Substitutions in a minibinder against an HU family protein

Target sequence: MIKYKVIPLADKISSAVVKYQYYPRICDREKINLLELSRLISRQCSFTTADVYGVLEAFVGNIPSLLLENKSIELGDLGIFSLHAKAKGSPEKQQVTKNNITELKIAFRPSKRLKQSLVGAKFQKVKS

Starting binder sequence: SIEQEIRELKGKIAFNRRMTARLNAQPAGETFVGRGLRSIAQFLVRTYEAALRDARRRLRRQNS

Folding the sequences together gives this model.
């Protein structure tokens, strides 16, 4: 079950009026590290935890260098890793240089199948 | 050395190809998790094959 708590947030409708409304926020997430994930996968497949961990560690280790080589990383049912740039504009086309790029962000685009796996999610409200 | 790099890349390619083949041969390979693991292994094969091609080109330049 996905746990959520109720939080108040200011909801500014105009410059003169600030209202508080109440929103759900997902909370109490349990963290699973790479080794724990590898154990889970190992129980579902005919591979040792060490073999699974080796594959996953190699995958994680390759992400930064490949993205910096101007590559997208497409992983079937998982999705796509790519770089996105935050940038500032210039008034003329020829004025645009690499210096217009202010930040690089790693973006992950989940596959359609991965997103569809969230259908039917069950929720549990926790006390705030 | 470049030669050691080539040997290591060949081993990584072989390992991930075996993992892909074993996932193809079992029912667990068609679960969401199994497909995910296979996608990662196949991605690593492609990545290491590209690196192997590059290393072979570098070795030829070193020896010319």
């Amino acid at each position: 079950m996905i746990k959520y708590k109720v939080i108040p947030l200011a909801d500014k409708i105009s410059s003169a009026v600030v209202k508080y409304q109440y929103y759900p926020r997902i909370c109490d997430r349990e963290k699973i590290n790479l080794l724990e994930l590898s154990r889970l996968i190992s129980r579902q497949c005919s591979f040792t935890t060490a073999d699974v961990y080796g594959v996953l560690e190699a995958f994680v280790g390759n992400i930064p260098s490949l993205l910096l080589e101007n590559k997208s990383i497409e992983l079937g049912d998982l999705g796509i890793f790519s770089l996105h740039a935050k940038a500032k504009g210039s008034p003329e086309k020829q004025q645009v240089t690499k210096n217009n790029i202010t930040e690089l962000k790693i973006a992950f685009r989940p596959s359609k199948r991965l997103k569809q796996s969230l259908v039917g999610a069950k929720f549990q409200k926790v006390k705030s | 050395s470049i030669e050691q790099e080539i040997r290591e890349l060949k081993g990584k390619i072989a390992f991930n190809r075996r993992m892909t083949a074993r996932l193809n041969a079992q029912p667990a390979g068609e679960t969401f998790v199994g497909r995910g693991l296979r996608s990662i292994a196949q991605f690593l094969v492609r990545t290491y094959e590209a690196a192997l091609r590059d290393a072979r080109r570098r070795l030829r330049r070193q020896n010319s």

The target was an HU family DNA-binding protein, or possibly one domain of it, from an unclassified Lentimicrobium. Much of the site was nonpolar: Ile41, Val52, Val55, Leu56, Ala58, Phe59, Leu66 and Leu114 in helices, Ile73 and Leu75 in strands, and Cys45 and Phe47 in a loop. Its polar residues included Gln44, Ser46, Asp51, Asn62, Asp77 and Arg113. The 64-residue binder met this surface with two helices and the loop between them.

All structures and binding outcomes here were computational predictions, and none was measured. Each design was made from the baseline, meaning the best binder so far, and compared with it. Substitutions were always in the binder.

The first design changed valine 33 to glutamine in the second helix, where the valine lay against target Ile41 and Gln44. Predicted affinity was lower. The glutamine only grazed target Gln44, although binder Leu37 picked up target Val52 and Val55. A longer, polar side chain probably fitted this spot less well than compact valine.

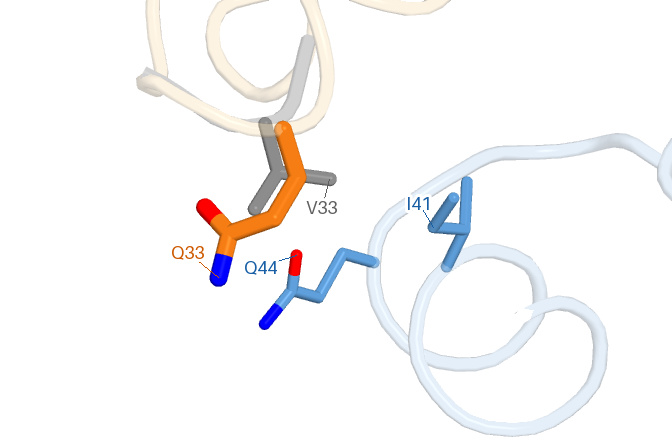
Valine 33 to glutamine beside target Ile41 and Gln44, with the old side chain gray, the new one orange and target residues blue. Each close-up shows one of several predicted models, with close polar atoms joined by dashes; the description keeps to bonds found in a majority of the models.

Next came glutamine 26 to arginine with phenylalanine 32 to tyrosine. In the binder's loop, Gln26 hydrogen-bonded to target Ser46, including its backbone, while Phe32 in the second helix rested on target Asp77, Arg113 and Leu114. The design was far inferior by the score, and no reliable bound arrangement emerged. Disrupted hydrogen bonds or a poorly accommodated hydroxyl could have been responsible.

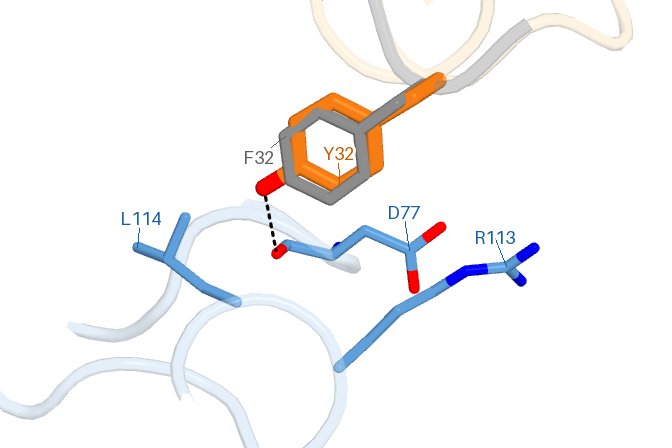
Phenylalanine 32 to tyrosine, with target Asp77, Arg113 and Leu114.

Arginine 22 to phenylalanine was paired with phenylalanine 43 to serine. From the first helix, Arg22 hydrogen-bonded to the backbone of target Ser46 and leaned on target Phe47. From the second, Phe43 sat among target Phe59, Leu66, Ile73 and Leu75. Predicted affinity fell steeply, and the binder could not be placed with confidence. Removing either a hydrogen-bond donor or a ring from a nonpolar cluster could have been costly.

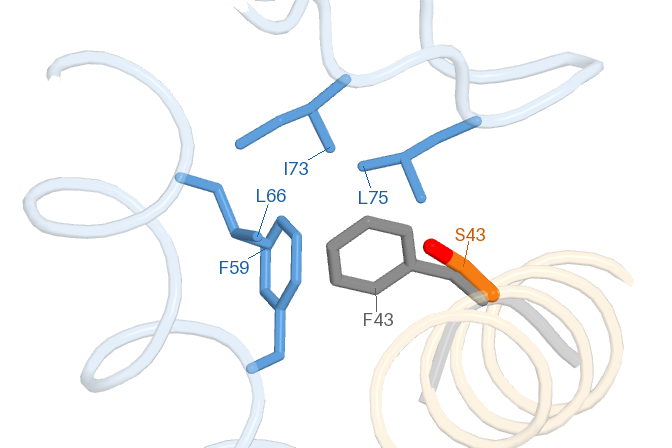
Phenylalanine 43 to serine, overlaid on the baseline pose, with target Phe59, Leu66, Ile73 and Leu75.

Another design changed valine 33 to isoleucine, again beside target Ile41 and Gln44. It was inferior by the score. The isoleucine kept Ile41 but not Gln44, and binder Ala28 left target Cys45. Since glutamine had also fared worse, the position seemed to have little room for a longer side chain, polar or not.

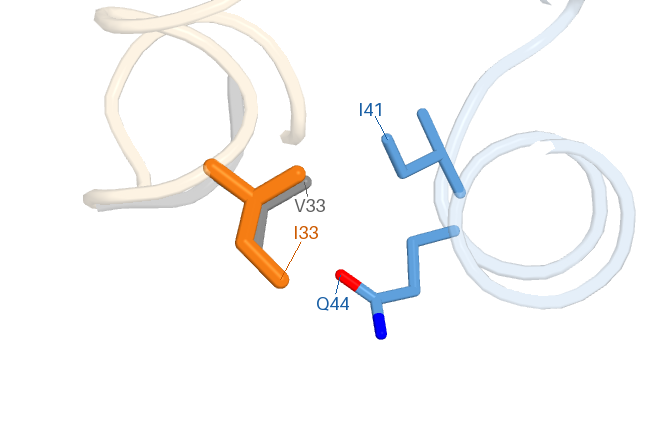
Valine 33 to isoleucine, with target Ile41 and Gln44.

Leucine 37 to phenylalanine altered a second-helix residue that touched target Phe47. Predicted affinity was higher, and this design became the baseline. The ring kept Phe47 and reached target Ile41, Val52, Val55 and Leu56, while binder Val33 gave up Ile41. Phenylalanine probably filled a hydrophobic hollow that leucine had left partly empty.

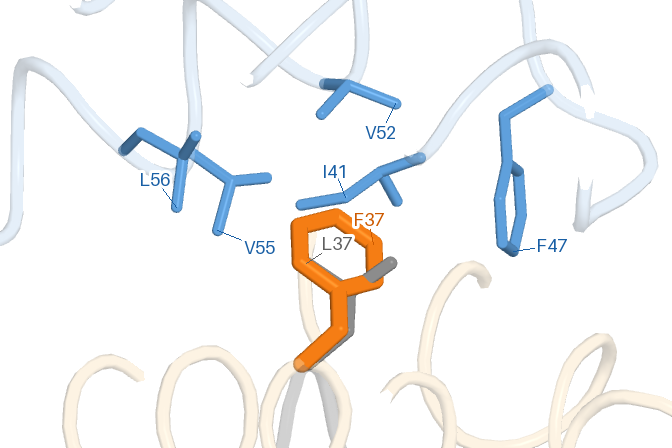
Leucine 37 to phenylalanine, with target Ile41, Phe47, Val52, Val55 and Leu56.

Further along that helix, leucine 44 to tyrosine replaced a side chain nestled against target Val55 and Ala58. The design was far inferior by the score and had no dependable pose. A rigid ring with a polar tip may have been too bulky for that surface.

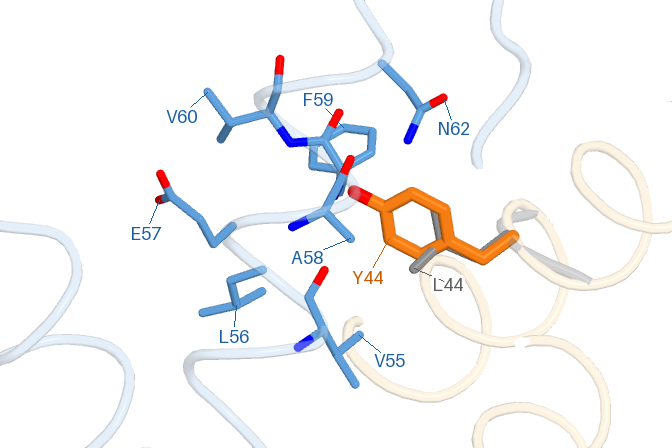
Leucine 44 to tyrosine, overlaid on the baseline pose, with target residues including Val55, Ala58, Phe59 and Asn62.

Tyrosine 48 to glycine removed a second-helix side chain that only brushed target Ala58 and Asn62. Predicted affinity was much lower. The glycine made no lasting contact. Binder Val33 regained target Ile41, but binder Gln26, Ala28 and Ile40 lost the target's Ser46 backbone, Cys45 and Leu78, respectively. Such scattered changes suggested a shift of the whole binder, perhaps because glycine weakened the helix or the tyrosine had braced the fold.

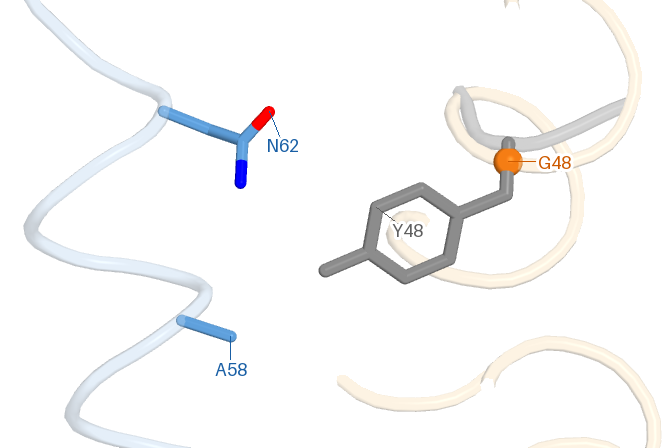
Tyrosine 48 to glycine, with target Ala58 and Asn62.

Arginine 22 to leucine came with isoleucine 40 to methionine. Arg22 held the target's Ser46 backbone and Phe47, and Ile40, in the second helix, touched target Phe59 and Leu78. This design was far inferior by the score, with no trustworthy placement. Leucine, like phenylalanine before it, could not supply arginine's side-chain hydrogen bond, but the flexible methionine might equally have been at fault.

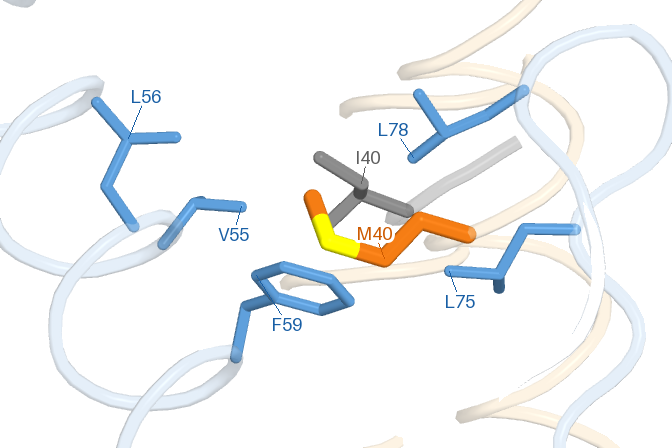
Isoleucine 40 to methionine, with target Val55, Leu56, Phe59, Leu75 and Leu78.

Glycine 29 to alanine in the loop was combined with aspartate 54 to arginine in the second helix. Neither original residue touched the target consistently. Predicted affinity was lower. The replacements made no stable contacts either, while binder Ala28 lost target Cys45 and binder Ile40 lost target Leu78. Any effect was presumably indirect.

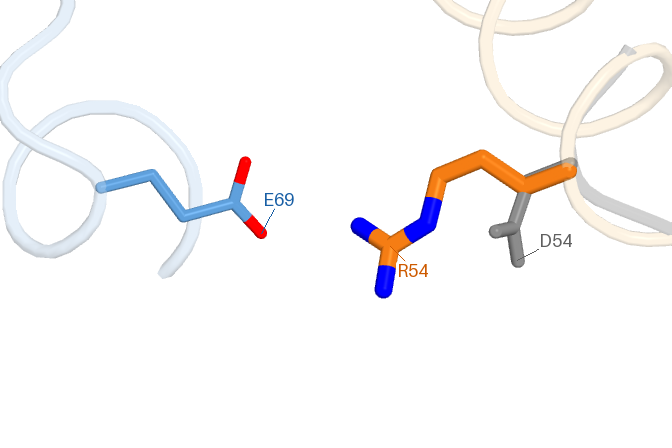
Aspartate 54 to arginine, with target Glu69.

Threonine 20 to isoleucine was tried with alanine 41 to leucine. Thr20, in the first helix, had no regular target partner, and Ala41, in the second, just reached target Val55. The design was superior by the score, and both substitutions entered the baseline. Leu41 sat firmly against Val55, whereas Ile20 remained out of contact. Binder Gln26 gained target Cys45 and binder Phe43 gained target Asn62, though binder Phe15 lost Val55. Fuller nonpolar coverage by the leucine was a plausible reason, but neither substitution was tested alone.

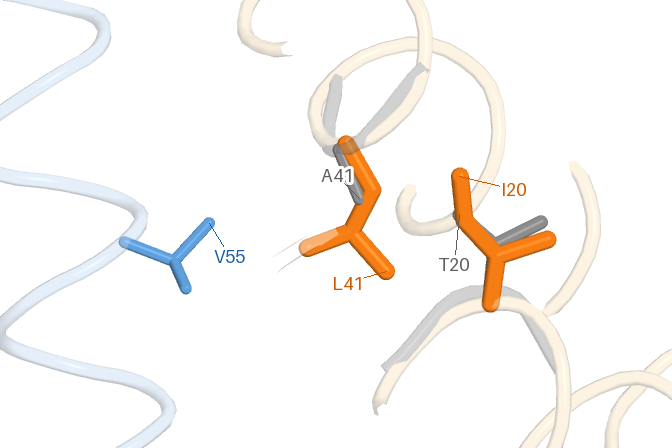
Alanine 41 to leucine and threonine 20 to isoleucine, with target Val55.

Arginine 56 to glutamate reversed a second-helix charge that had no steady target partner. Predicted affinity was about the same, and the baseline stood. The glutamate also stayed clear of the target, which probably explained the tolerance.

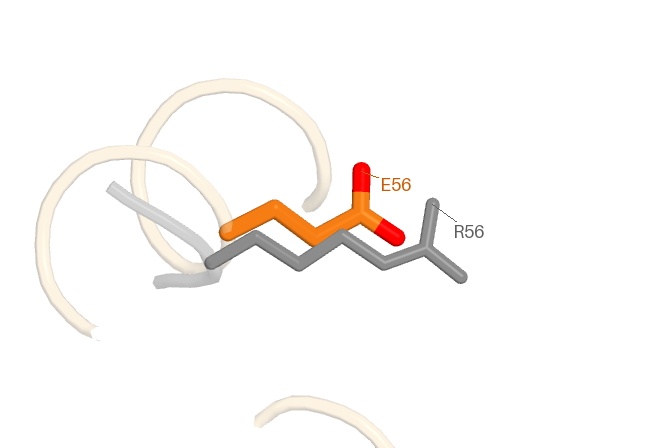
Arginine 56 to glutamate, with no target residue near enough to show.

Glutamine 4 to arginine, in the first helix, accompanied glycine 29 to alanine. Neither position engaged the target. The design was level with the baseline by the score and was not kept. The new side chains found no partners, and binder Met19 lost target Val55 at no evident cost.

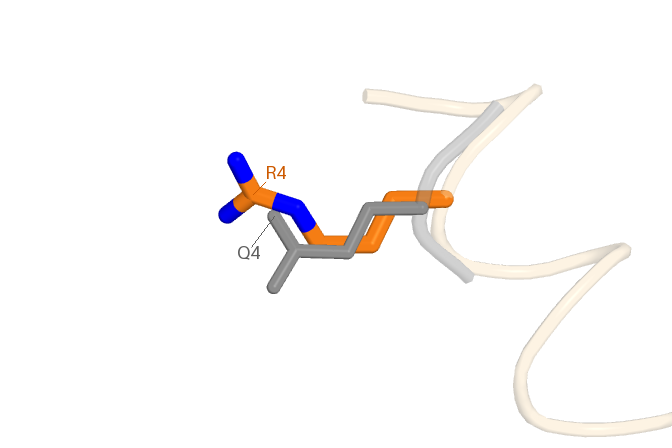
Glutamine 4 to arginine, with no target residue in range.

Leucine 44 to alanine shortened the side chain lying on target Val55 and Ala58. Predicted affinity was lower. Alanine reached neither, and binder Phe43 lost target Asn62, although binder Ile40 gained target Leu56. Alongside the tyrosine result, this suggested that the spot needed filling, but by a side chain of moderate size.

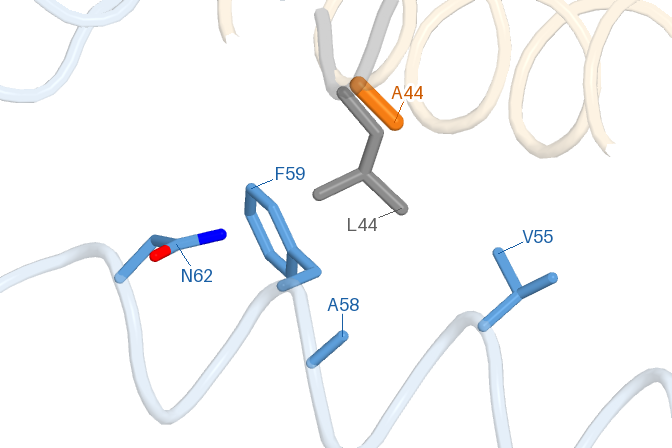
Leucine 44 to alanine, with target Val55, Ala58, Phe59 and Asn62.

Glutamine 42 to glutamate and leucine 52 to alanine changed second-helix residues without sustained target contact. Predicted affinity hardly moved, and neither substitution was carried forward. Both replacements stayed off the interface, where their charge and size apparently mattered little.

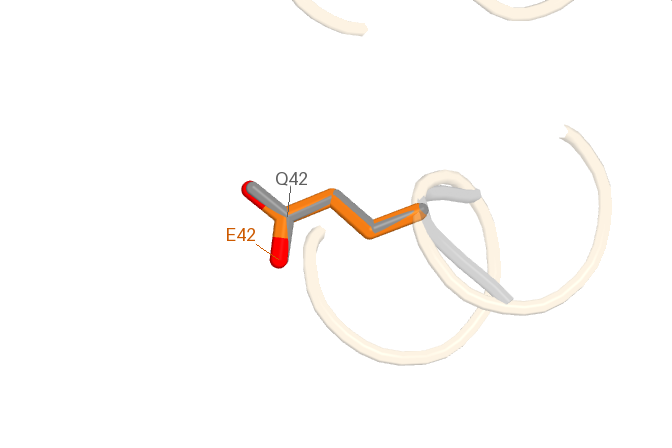
Glutamine 42 to glutamate, with no target residue close enough to draw.

Phenylalanine 32 to leucine was joined by tyrosine 48 to isoleucine. Phe32 covered target Asp77, Arg113 and Leu114, and Tyr48 skimmed target Ala58 and Asn62. The design was far inferior by the score. Leu32 kept only Arg113, and Ile48 had no persistent contact. Leucine probably covered less of that patch than the ring had, but replacing Tyr48 had already been costly by itself, so either substitution could have caused the drop.

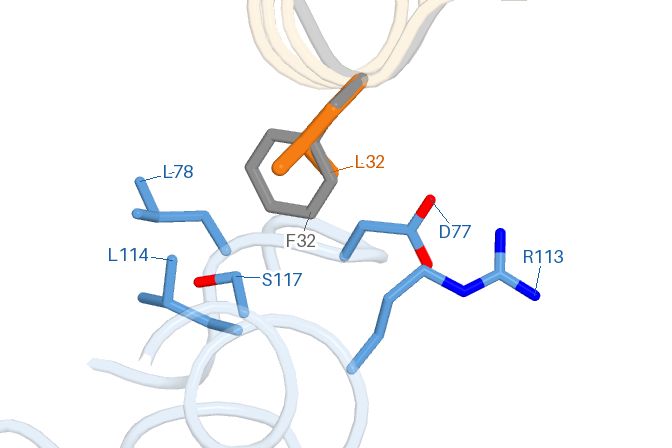
Phenylalanine 32 to leucine, with target Asp77, Leu78, Arg113, Leu114 and Ser117.

Glycine 29 to alanine was then made alone, at a loop position free of steady target contact. Predicted affinity was essentially unchanged, so the glycine stayed. The alanine gained no partner. Binder Arg22 formed a salt bridge with target Asp51 and binder Arg35 settled against target Arg113, while binder Met19 lost target Val55 and binder Phe37 lost target Leu56. These shifts may have offset one another.

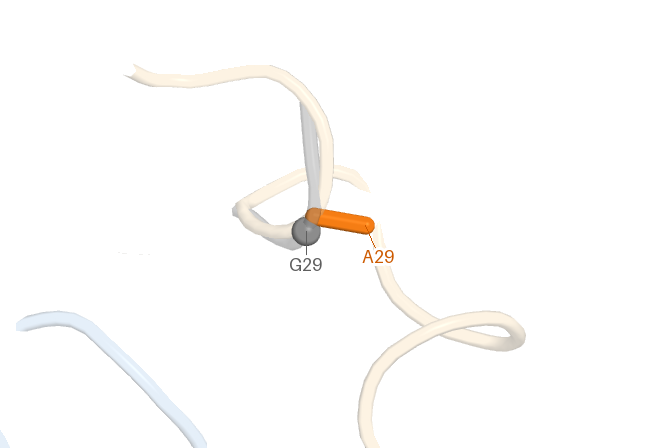
Glycine 29 to alanine, with no target residue nearby to show.

Aspartate 54 to arginine was also made alone, replacing a residue that did not engage the target. It roughly tied with the baseline by the score and was not adopted. The arginine came near target Lys71, a like charge, without apparent penalty. Both this substitution and glycine 29 to alanine were thus neutral here, leaving unexplained their poorer showing together on an earlier baseline.

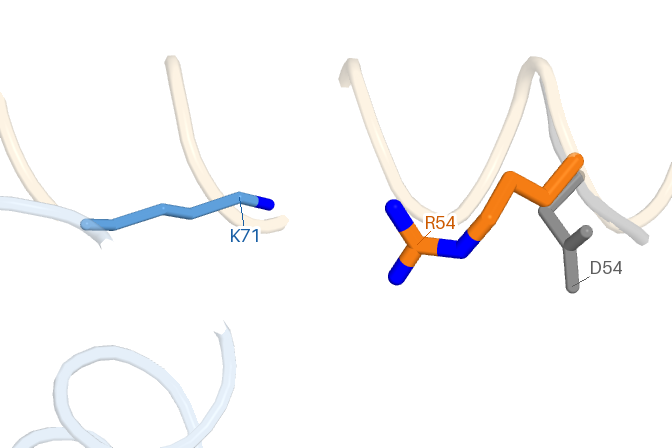
Aspartate 54 to arginine, with target Lys71.

Asparagine 16 to histidine was paired with valine 33 to glycine. Asn16, in the first helix, lightly touched target Val55, and Val33 rested on target Gln44. Predicted affinity was far lower, and no convincing complex was modelled. Glycine may have removed useful packing and loosened the helix, though the larger histidine could also have interfered.

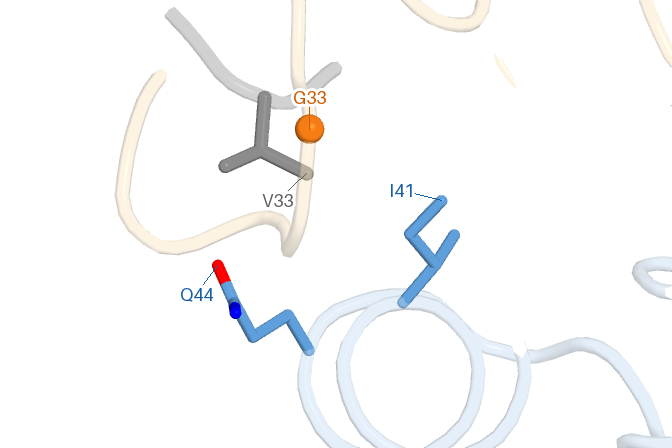
Valine 33 to glycine, overlaid on the baseline pose, with target Ile41 and Gln44.

Leucine 44 to phenylalanine was combined with arginine 46 to tyrosine. Leu44 lay on target Val55 and Ala58, and Arg46, on the same helix, hydrogen-bonded to the backbone of target Glu74. The design was far inferior by the score. Phe44 kept the leucine's partners and added target Phe59, but Tyr46 made no steady contact. Binder Gln26 moved its backbone hydrogen bond from target Ser46 to Cys45, and binder Phe43 lost target Asn62. Crowding by the ring, loss of the arginine's bond, or both may have outweighed the added packing.

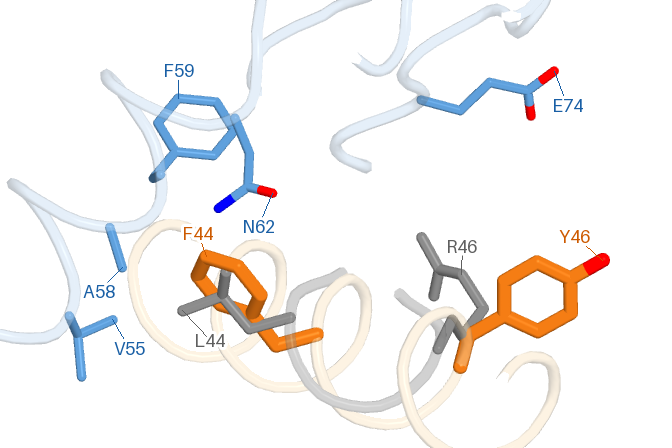
Leucine 44 to phenylalanine and arginine 46 to tyrosine, with target Val55, Ala58, Phe59, Asn62 and Glu74.

The best design overall carried threonine 20 to isoleucine, leucine 37 to phenylalanine and alanine 41 to leucine. Its predicted affinity was far higher than that of the starting binder, and its interface was modelled with confidence.

Final binder sequence: SIEQEIRELKGKIAFNRRMIARLNAQPAGETFVGRGFRSILQFLVRTYEAALRDARRRLRRQNS

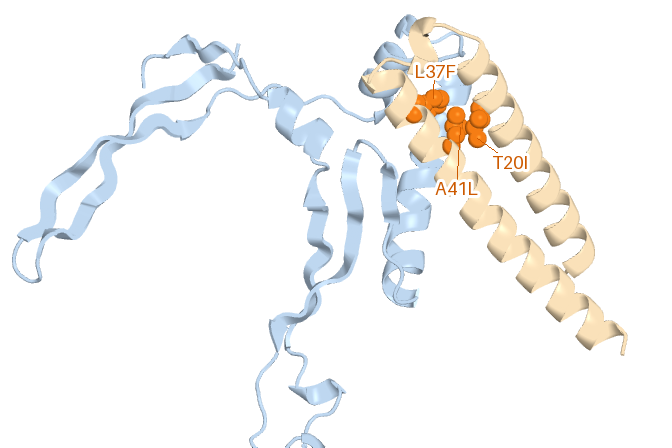
The whole final complex, with the target pale blue, the binder pale orange and side chains that differ from the start as orange spheres.

The predictions favored nonpolar side chains sized to their places along the binder's second helix. The clearest cases were phenylalanine at 37, spanning target Ile41, Phe47, Val52, Val55 and Leu56, leucine at 44 on target Val55 and Ala58, and compact valine at 33 beside target Gln44. Tyrosine at 48 was worth keeping despite its light contact. Leucine at 41, on target Val55, was favored together with isoleucine at 20.

Support for other positions came only from paired substitutions. It pointed to keeping binder Phe32 over target Asp77, Arg113 and Leu114, binder Ile40 and Phe43 around target Phe59, and hydrogen-bond donors at 22, 26 and 46 for the target backbone at Ser46 and Glu74. Binder Met19 and Leu23 on target Phe47, and the salt bridge from binder Arg35 to target Asp77, persisted but were never tested.

The predictions argued against longer side chains at 33, alanine or tyrosine at 44 and glycine at 48, and less certainly against phenylalanine at 44 and glycine at 33. Changing charges away from the interface brought no predicted gain. They favored filling the target's nonpolar surface closely while preserving the hydrogen bonds around it.